# Fitting a nanobody to a RelE/ParE family toxin

How can a binder cover exposed aromatic and aliphatic side chains while accommodating the charges among them? That is the problem posed by a largely helical site on a type II toxin-antitoxin system RelE/ParE family toxin from Flavobacteriaceae.

Target sequence: MIAILWTNRARNDYWQNISYLEEKWTLKEVYHFMDKVEAFLDLLANGNLAFKTTNYKFVYEVPVTKHVSLFYKVASDNSIELLRFWNSYQDPEKFTL

Starting nanobody: QVQLVESGGGLVQAGGSLRLSCAASRSINRGYIMGWYRQAPGKQRELVADIMSPYMADYADSVKGRFTIARDNAKNTAYLQMNSLKPEDTAVYYCNARPIVRYSRELWGQGTQVTVSS

Predicted starting complex, target first:
Amino acid sequence: MIAILWTNRARNDYWQNISYLEEKWTLKEVYHFMDKVEAFLDLLANGNLAFKTTNYKFVYEVPVTKHVSLFYKVASDNSIELLRFWNSYQDPEKFTL
Amino acid sequence: QVQLVESGGGLVQAGGSLRLSCAASRSINRGYIMGWYRQAPGKQRELVADIMSPYMADYADSVKGRFTIARDNAKNTAYLQMNSLKPEDTAVYYCNARPIVRYSRELWGQGTQVTVSS
């Protein structure tokens, strides 16, 4: 199993997405987002997901939902570091890793 | 109303292990982050560990590598496996359920005493 490590930024992004969905949508969308994230993290931990590269070395992007992408880094042979849960409703010029 | 009931506390020698359980009276699966706090006499209550999912668990620095939090949603129960116990781990341990969504209230258990003798 590959270790899943959360950065503070990814943790904050996750909760901001939860807050957004709770405020602008419904609990159904909140739970859907949570379920999708857990499913993708399970795939990452089992080594089944190695997808779209970015301009940053060892950084990958995976769509979690229609509007939210997970950015992660392969930190070692046995660990993945979660970097961002980026919501496409945000200004793309403000995106940083 | 949902109630949290802790069990598994007790007296153990340093280096020993204990497993705490926190059972919820009804399903609170994805609506809450389950966790454990502890409070020693004269000290402030501190977070020990919390968990939302198998991939999203946090630990206090003082317990990393020794304690493991787990969650069994089918049984509405959270577990804290405490290994390599030290006298400084002596405290009342409280189960906590913190709501993910704003319409629910934070829940606390009654506490269970853990005493680690030297």
């Amino acid at each position: 199993m590959i270790a899943i490590l959360w950065t503070n930024r990814a943790r904050n992004d996750y909760w901001q997405n939860i807050s957004y969905l709770e405020e602008k949508w419904t609990l159904k969308e909140v739970y859907h987002f949570m379920d999708k994230v857990e499913a993708f993290l399970d795939l990452l931990a089992n080594g089944n997901l190695a997808f779209k590269t970015t301009n940053y070395k060892f950084v990958y992007e995976v769509p979690v939902t229609k509007h939210v992408s997970l950015f992660y880094k392969v930190a070692s042979d046995n660990s993945i570091e979660l970097l961002r849960f980026w919501n496409s409703y945000q200004d793309p010029e403000k995106f940083t890793l | 109303q949902v109630q949290l009931v802790e069990s598994g506390g007790g007296l153990v020698q340093a280096g020993g292990s204990l497993r705490l359980s926190c059972a919820a009276s009804r399903s609170i699966n994805r609506g809450y982050i389950m966790g454990w706090y502890r409070q020693a006499p004269g000290k402030q209550r501190e977070l020990v560990a919390d968990i939302m999912s198998p991939y999203m668990a946090d630990y206090a620095d003082s317990v990393k590598g020794r304690f493991t939090i787990a969650r069994d949603n089918a049984k509405n129960t959270a577990y804290l496996q405490m290994n390599s116990l030290k006298p400084e781990d002596t405290a009342v341990y409280y189960c906590n359920a913190r709501p993910i969504v704003r319409y629910s209230r934070e829940l606390w258990g009654q506490g269970t005493q853990v005493t680690v003798s030297s």

All structures and outcomes here are computational predictions, and none has been measured. Numbering is sequential along each chain, not by an antibody scheme. Each trial makes replacements in the incumbent, the best nanobody so far.

## Trial 1: I33->W, M56->I, V101->K

Problem: Binder I33 rests on target W15, M56 on target W6, Y14 and W15, and V101 on target E22 and L27. What does replacing all three do?

Solution: The variant scores below the incumbent. No reliable pose emerges, and no single replacement can be blamed.

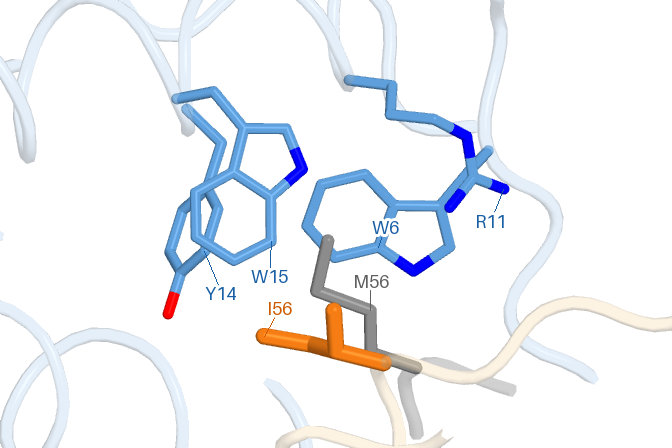
M56->I near target W6, R11, Y14 and W15, with the old side chain gray, the new orange and the target residues blue. Throughout, dashed lines are the polar contacts of just the one model drawn; the description keeps to bonds found in a majority of the models.

## Trial 2: R30->F

Problem: In CDR1, R30 lies against target Y31 and forms a salt bridge with target D35. Can phenylalanine serve here?

Solution: It scores far below the incumbent and cannot be placed with confidence. Losing the charge pair is a plausible cause.

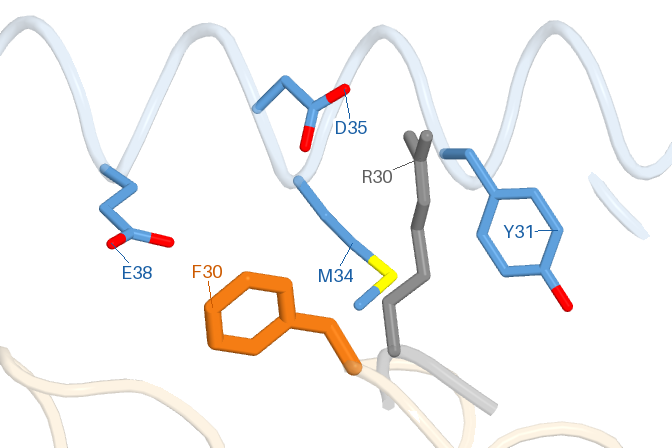
R30->F laid onto the earlier pose, with target Y31, M34, D35 and E38.

## Trial 3: I33->S, Y55->R

Problem: Binder I33 touches target W15. Y55, in CDR2, contacts target L41, D42 and A45, with a hydrogen bond to D42 and a backbone hydrogen bond to target W6. How do more polar residues fare?

Solution: The pair underperforms in silico. Its pose is uncertain, but either replacement may remove useful nonpolar contact.

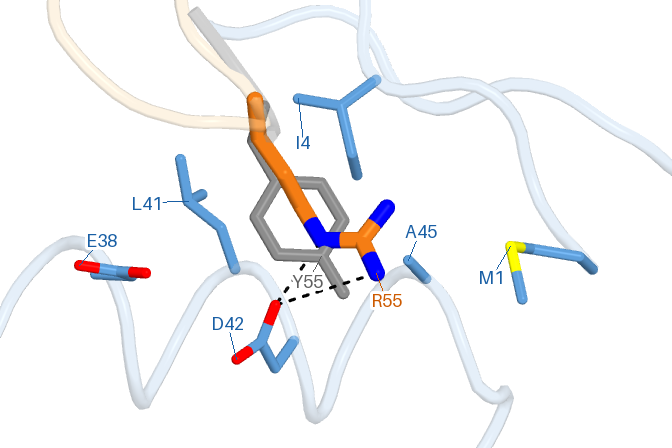
Y55->R with target I4, L41, D42 and A45.

## Trial 4: I33->V, S53->G, Y103->R

Problem: Binder I33 meets target W15, while S53 grazes target E38 and Y103 grazes target E22 and L27. Do these replacements matter?

Solution: The variant scores about level, so the incumbent stays. Valine still meets target W15, and the other positions probably have little contact to lose.

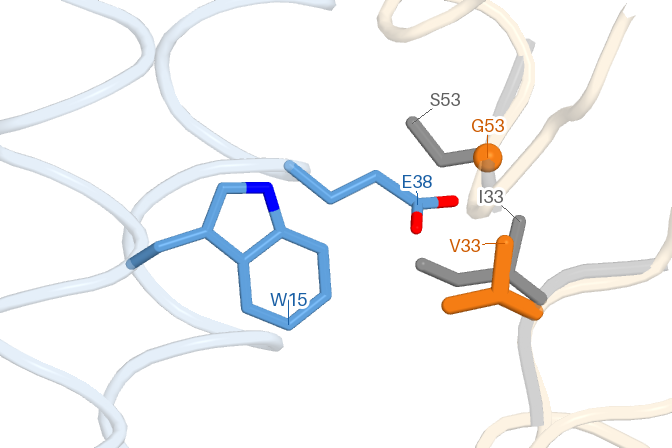
I33->V and S53->G with target W15 and E38.

## Trial 5: P54->E

Problem: P54, in CDR2, only brushes target E38. What does glutamate do here?

Solution: It is computed to be unfavorable. Binder S53 gains a hydrogen bond to target E38, and binder Y55 also contacts it, but placing two acids together may cost more.

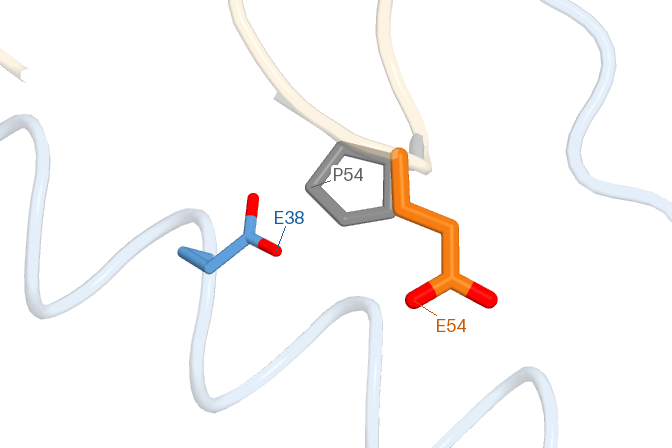
P54->E beside target E38.

## Trial 6: G31->L, S53->T, M56->L

Problem: Binder G31 scarcely reaches target Y31, S53 grazes target E38, and M56 covers target W6, Y14 and W15. How does this combination compare?

Solution: It outperforms the incumbent in silico, and all three replacements carry forward. Binder L31 lies across target L27, V30, Y31 and M34, T53 brushes target Y14 and M34, and L56 meets target W6, R11 and Y14. Nonpolar burial by L31 is a likely contributor, although its effect is not isolated.

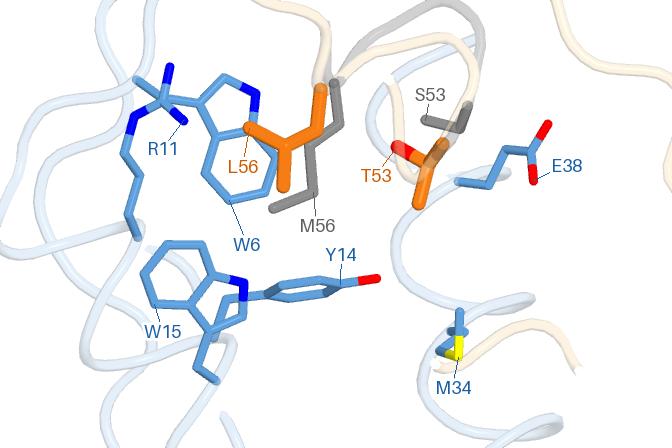
M56->L and S53->T with target W6, R11, Y14, M34 and E38.

## Trial 7: Y55->E

Problem: Binder Y55 now touches target I4, E38, L41, D42 and A45 and retains its hydrogen bonds. Does glutamate suit this position?

Solution: The variant scores far below the incumbent, with no dependable pose. Glutamate probably gives up the ring's packing and repels target E38 and D42.

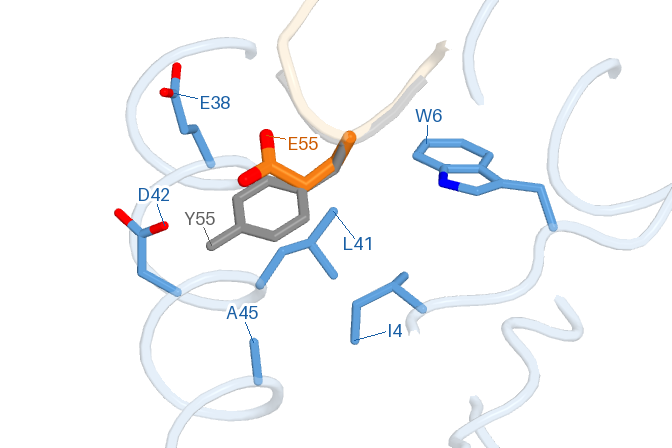
Y55->E laid onto the earlier pose, with target I4, E38, L41, D42 and A45.

## Trial 8: L31->R, T53->I, I100->L

Problem: Binder L31 covers target L27, V30, Y31 and M34, and T53 grazes target Y14 and M34. In CDR3, I100 touches target I18. What follows from replacing them?

Solution: The set is computed to be strongly unfavorable. Binder R31 keeps only target Y31, I53 makes glancing contacts, and L100 shifts to target W15 and M34. A charge may suit leucine's nonpolar patch poorly, though the other replacements could contribute.

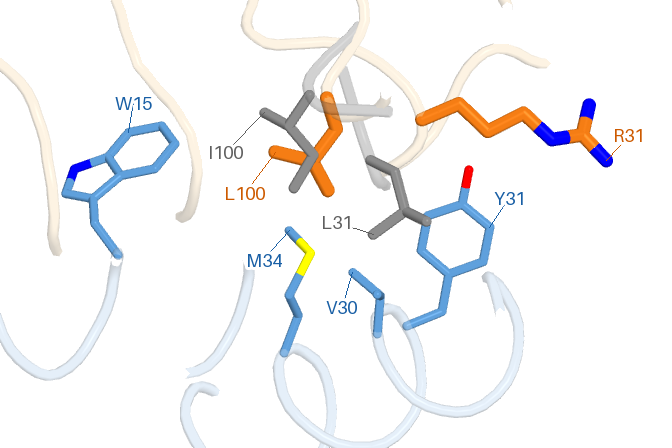
L31->R and I100->L with target W15, V30, Y31 and M34, the old binder laid onto the new pose.

## Trial 9: L31->Y, P54->L, Y103->F

Problem: Binder L31 occupies that same patch, P54 rests against target E38, and Y103 skims target E22. How does this trio fare?

Solution: It underperforms in silico. The new tyrosine hydrogen-bonds to target D35 but misses target L27 and V30, while binder L54 and F103 make little or no contact. Binder R30 loses target Y31 and M34, suggesting that the ring disturbs its neighbor.

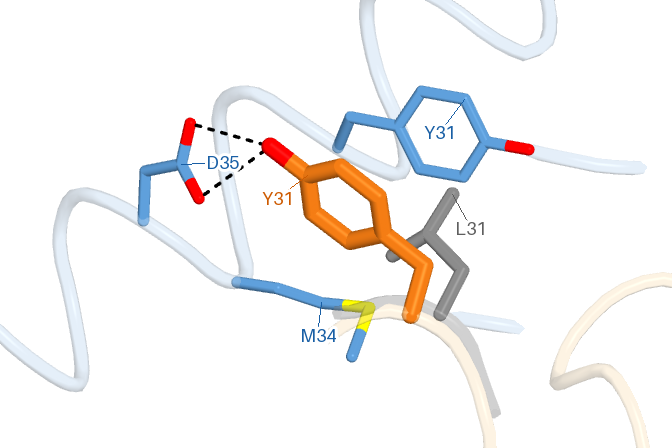
L31->Y with target Y31, M34 and D35, the old binder laid onto the new pose.

## Trial 10: L56->S, I100->N

Problem: Binder L56 contacts target W6, R11 and Y14, and I100 contacts target I18. What happens with small polar residues?

Solution: The variant scores below the incumbent. Serine keeps target W6 and gains a backbone hydrogen bond to target R11 but loses Y14, while asparagine merely grazes target E22. Reduced nonpolar packing may explain the drop.

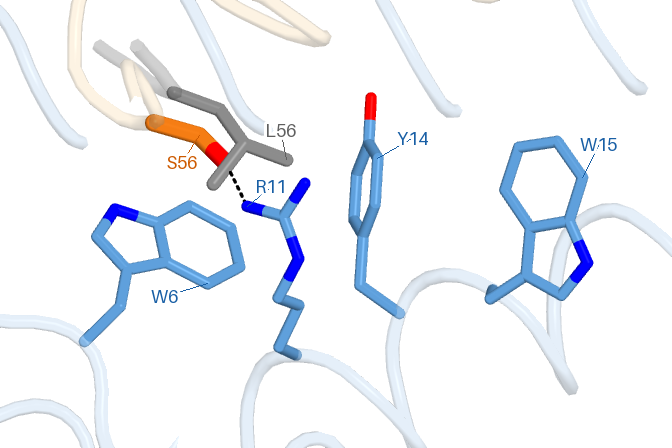
L56->S with target W6, R11, Y14 and W15.

## Trial 11: L31->F

Problem: Binder L31 spans target L27, V30, Y31 and M34. How does a nonpolar ring compare?

Solution: Phenylalanine is computed to be unfavorable. It keeps only target Y31 and M34, both of which binder R30 loses. As with tyrosine, the ring seems to compete with its neighbor.

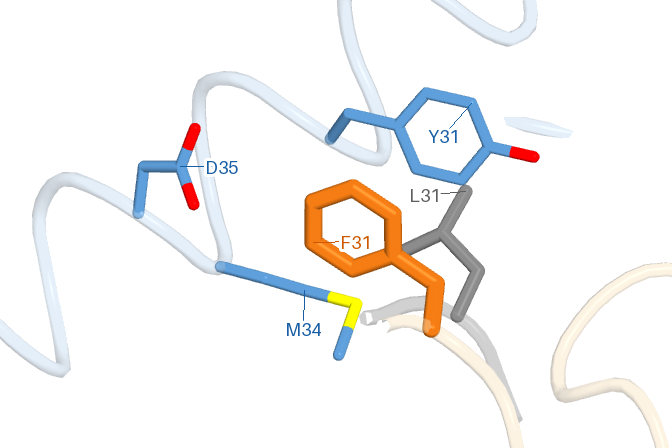
L31->F with target Y31, M34 and D35, the old binder laid onto the new pose.

## Trial 12: L31->I, Y103->I

Problem: Binder L31 sits on the patch around target V30, and Y103 skims target E22. What does isoleucine do at both positions?

Solution: The pair scores far below the incumbent. Binder I31 retains only target Y31, while I103 reaches target L27. Branching nearer the backbone may fit position 31 poorly, but the effects are not separated.

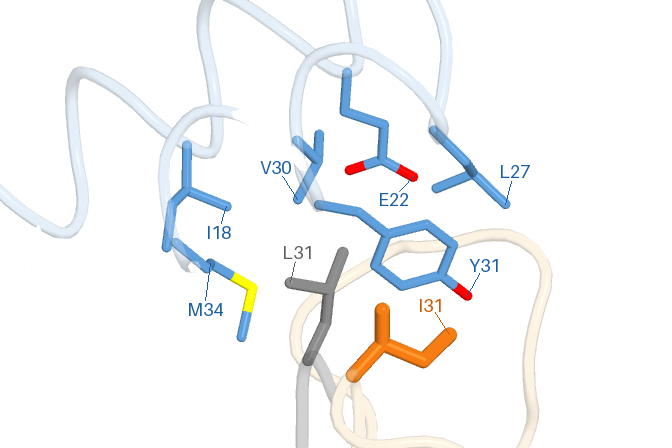
L31->I with target L27, V30, Y31 and M34.

## Trial 13: P54->E

Problem: In this incumbent, binder P54 sits against target E38. How does glutamate fare in that setting?

Solution: It underperforms in silico. Binder E54 lands near target D42, and repulsion plausibly outweighs a new salt bridge between binder R30 and target E38.

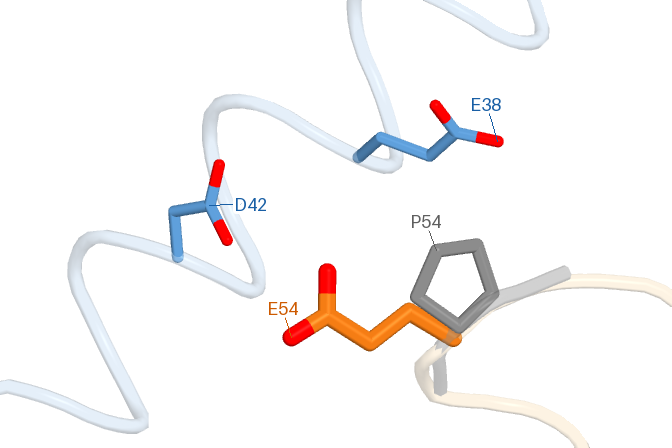
P54->E with target E38 and D42.

## Trial 14: I100->G, V101->L

Problem: Binder I100 touches target I18, and V101 touches target E22. What comes of shrinking one and lengthening the other?

Solution: The variant scores above the incumbent and takes its place. Binder G100 only brushes target W15, but L101 spreads over target W15, I18, S19 and E22. Glycine may give leucine room to settle, though neither earns the credit alone.

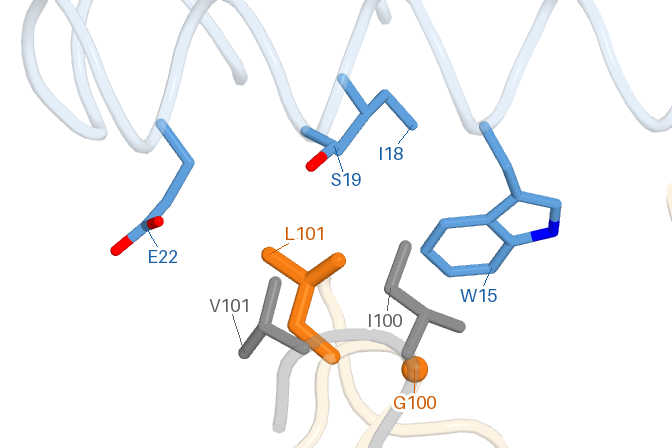
V101->L and I100->G with target W15, I18, S19 and E22.

## Trial 15: M52->F

Problem: M52, in CDR2, lies against target W15 and M34. Does an aromatic ring suit this spot?

Solution: The replacement is computed to be favorable and is kept. Phenylalanine retains those contacts and adds target Y14 and I18, while binder L31 gives up target I18 and M34. The ring probably fills this hydrophobic surface more fully.

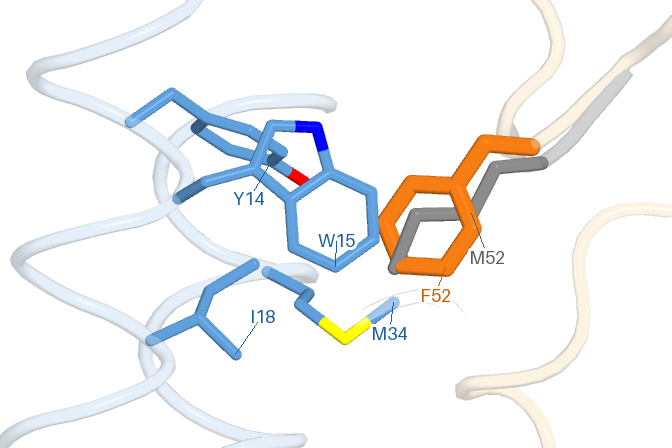
M52->F with target Y14, W15, I18 and M34.

## Trial 16: N29->S, Y32->F, G100->V

Problem: Binder N29 grazes target Y31, Y32 has no lasting contact, and G100 brushes target W15. What do these replacements change?

Solution: The computed outcome is essentially unchanged, and the incumbent remains. Valine meets target W15, but binder L101 loses target W15 and I18, so gains and losses may cancel.

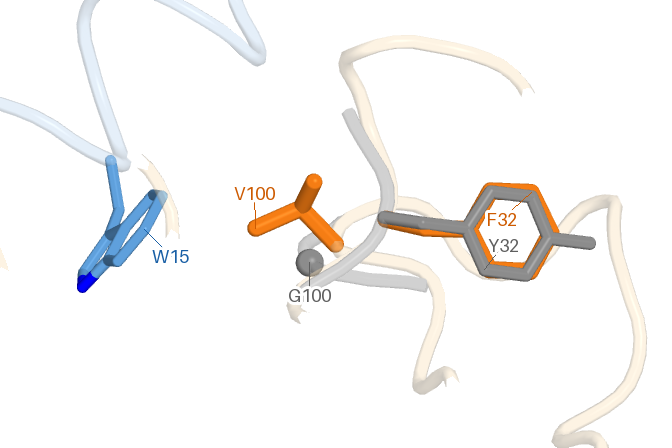
G100->V and Y32->F with target W15.

## What this target wants from a binder

The best design comes from trial 15 and scores far above the start, with a confidently predicted interface. It carries G31->L, M52->F, S53->T, M56->L, I100->G and V101->L.

Final nanobody: QVQLVESGGGLVQAGGSLRLSCAASRSINRLYIMGWYRQAPGKQRELVADIFTPYLADYADSVKGRFTIARDNAKNTAYLQMNSLKPEDTAVYYCNARPGLRYSRELWGQGTQVTVSS

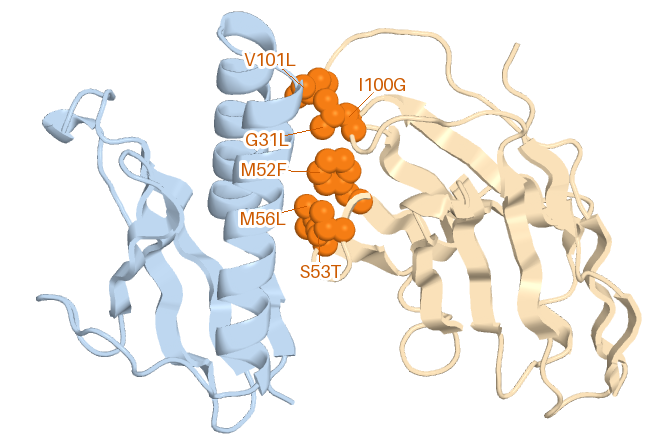
The final complex, with the target pale blue, the binder pale orange and side chains that differ from the start as orange spheres.

The predictions favor a hydrophobic center, with binder F52, L56, L101 and I33 together covering target W6, Y14, W15 and I18. Position 52 prefers phenylalanine to methionine, and leucine at 101 does well beside glycine at 100. At binder position 31, designs with leucine fare best, although its final packing is limited to target V30.

Around that center, the favored design keeps binder Y55 for packing and hydrogen bonding, and pairs binder R30, D58 and R102 with target D35, R11 and E22, respectively. The last two pairings go untested.

The predictions disfavor trading binder R30 for phenylalanine, placing an acid at 54 or 55 near target E38 and D42, and putting a ring at 31. They also lean against polar replacements in the hydrophobic center, although that evidence comes only from combined changes.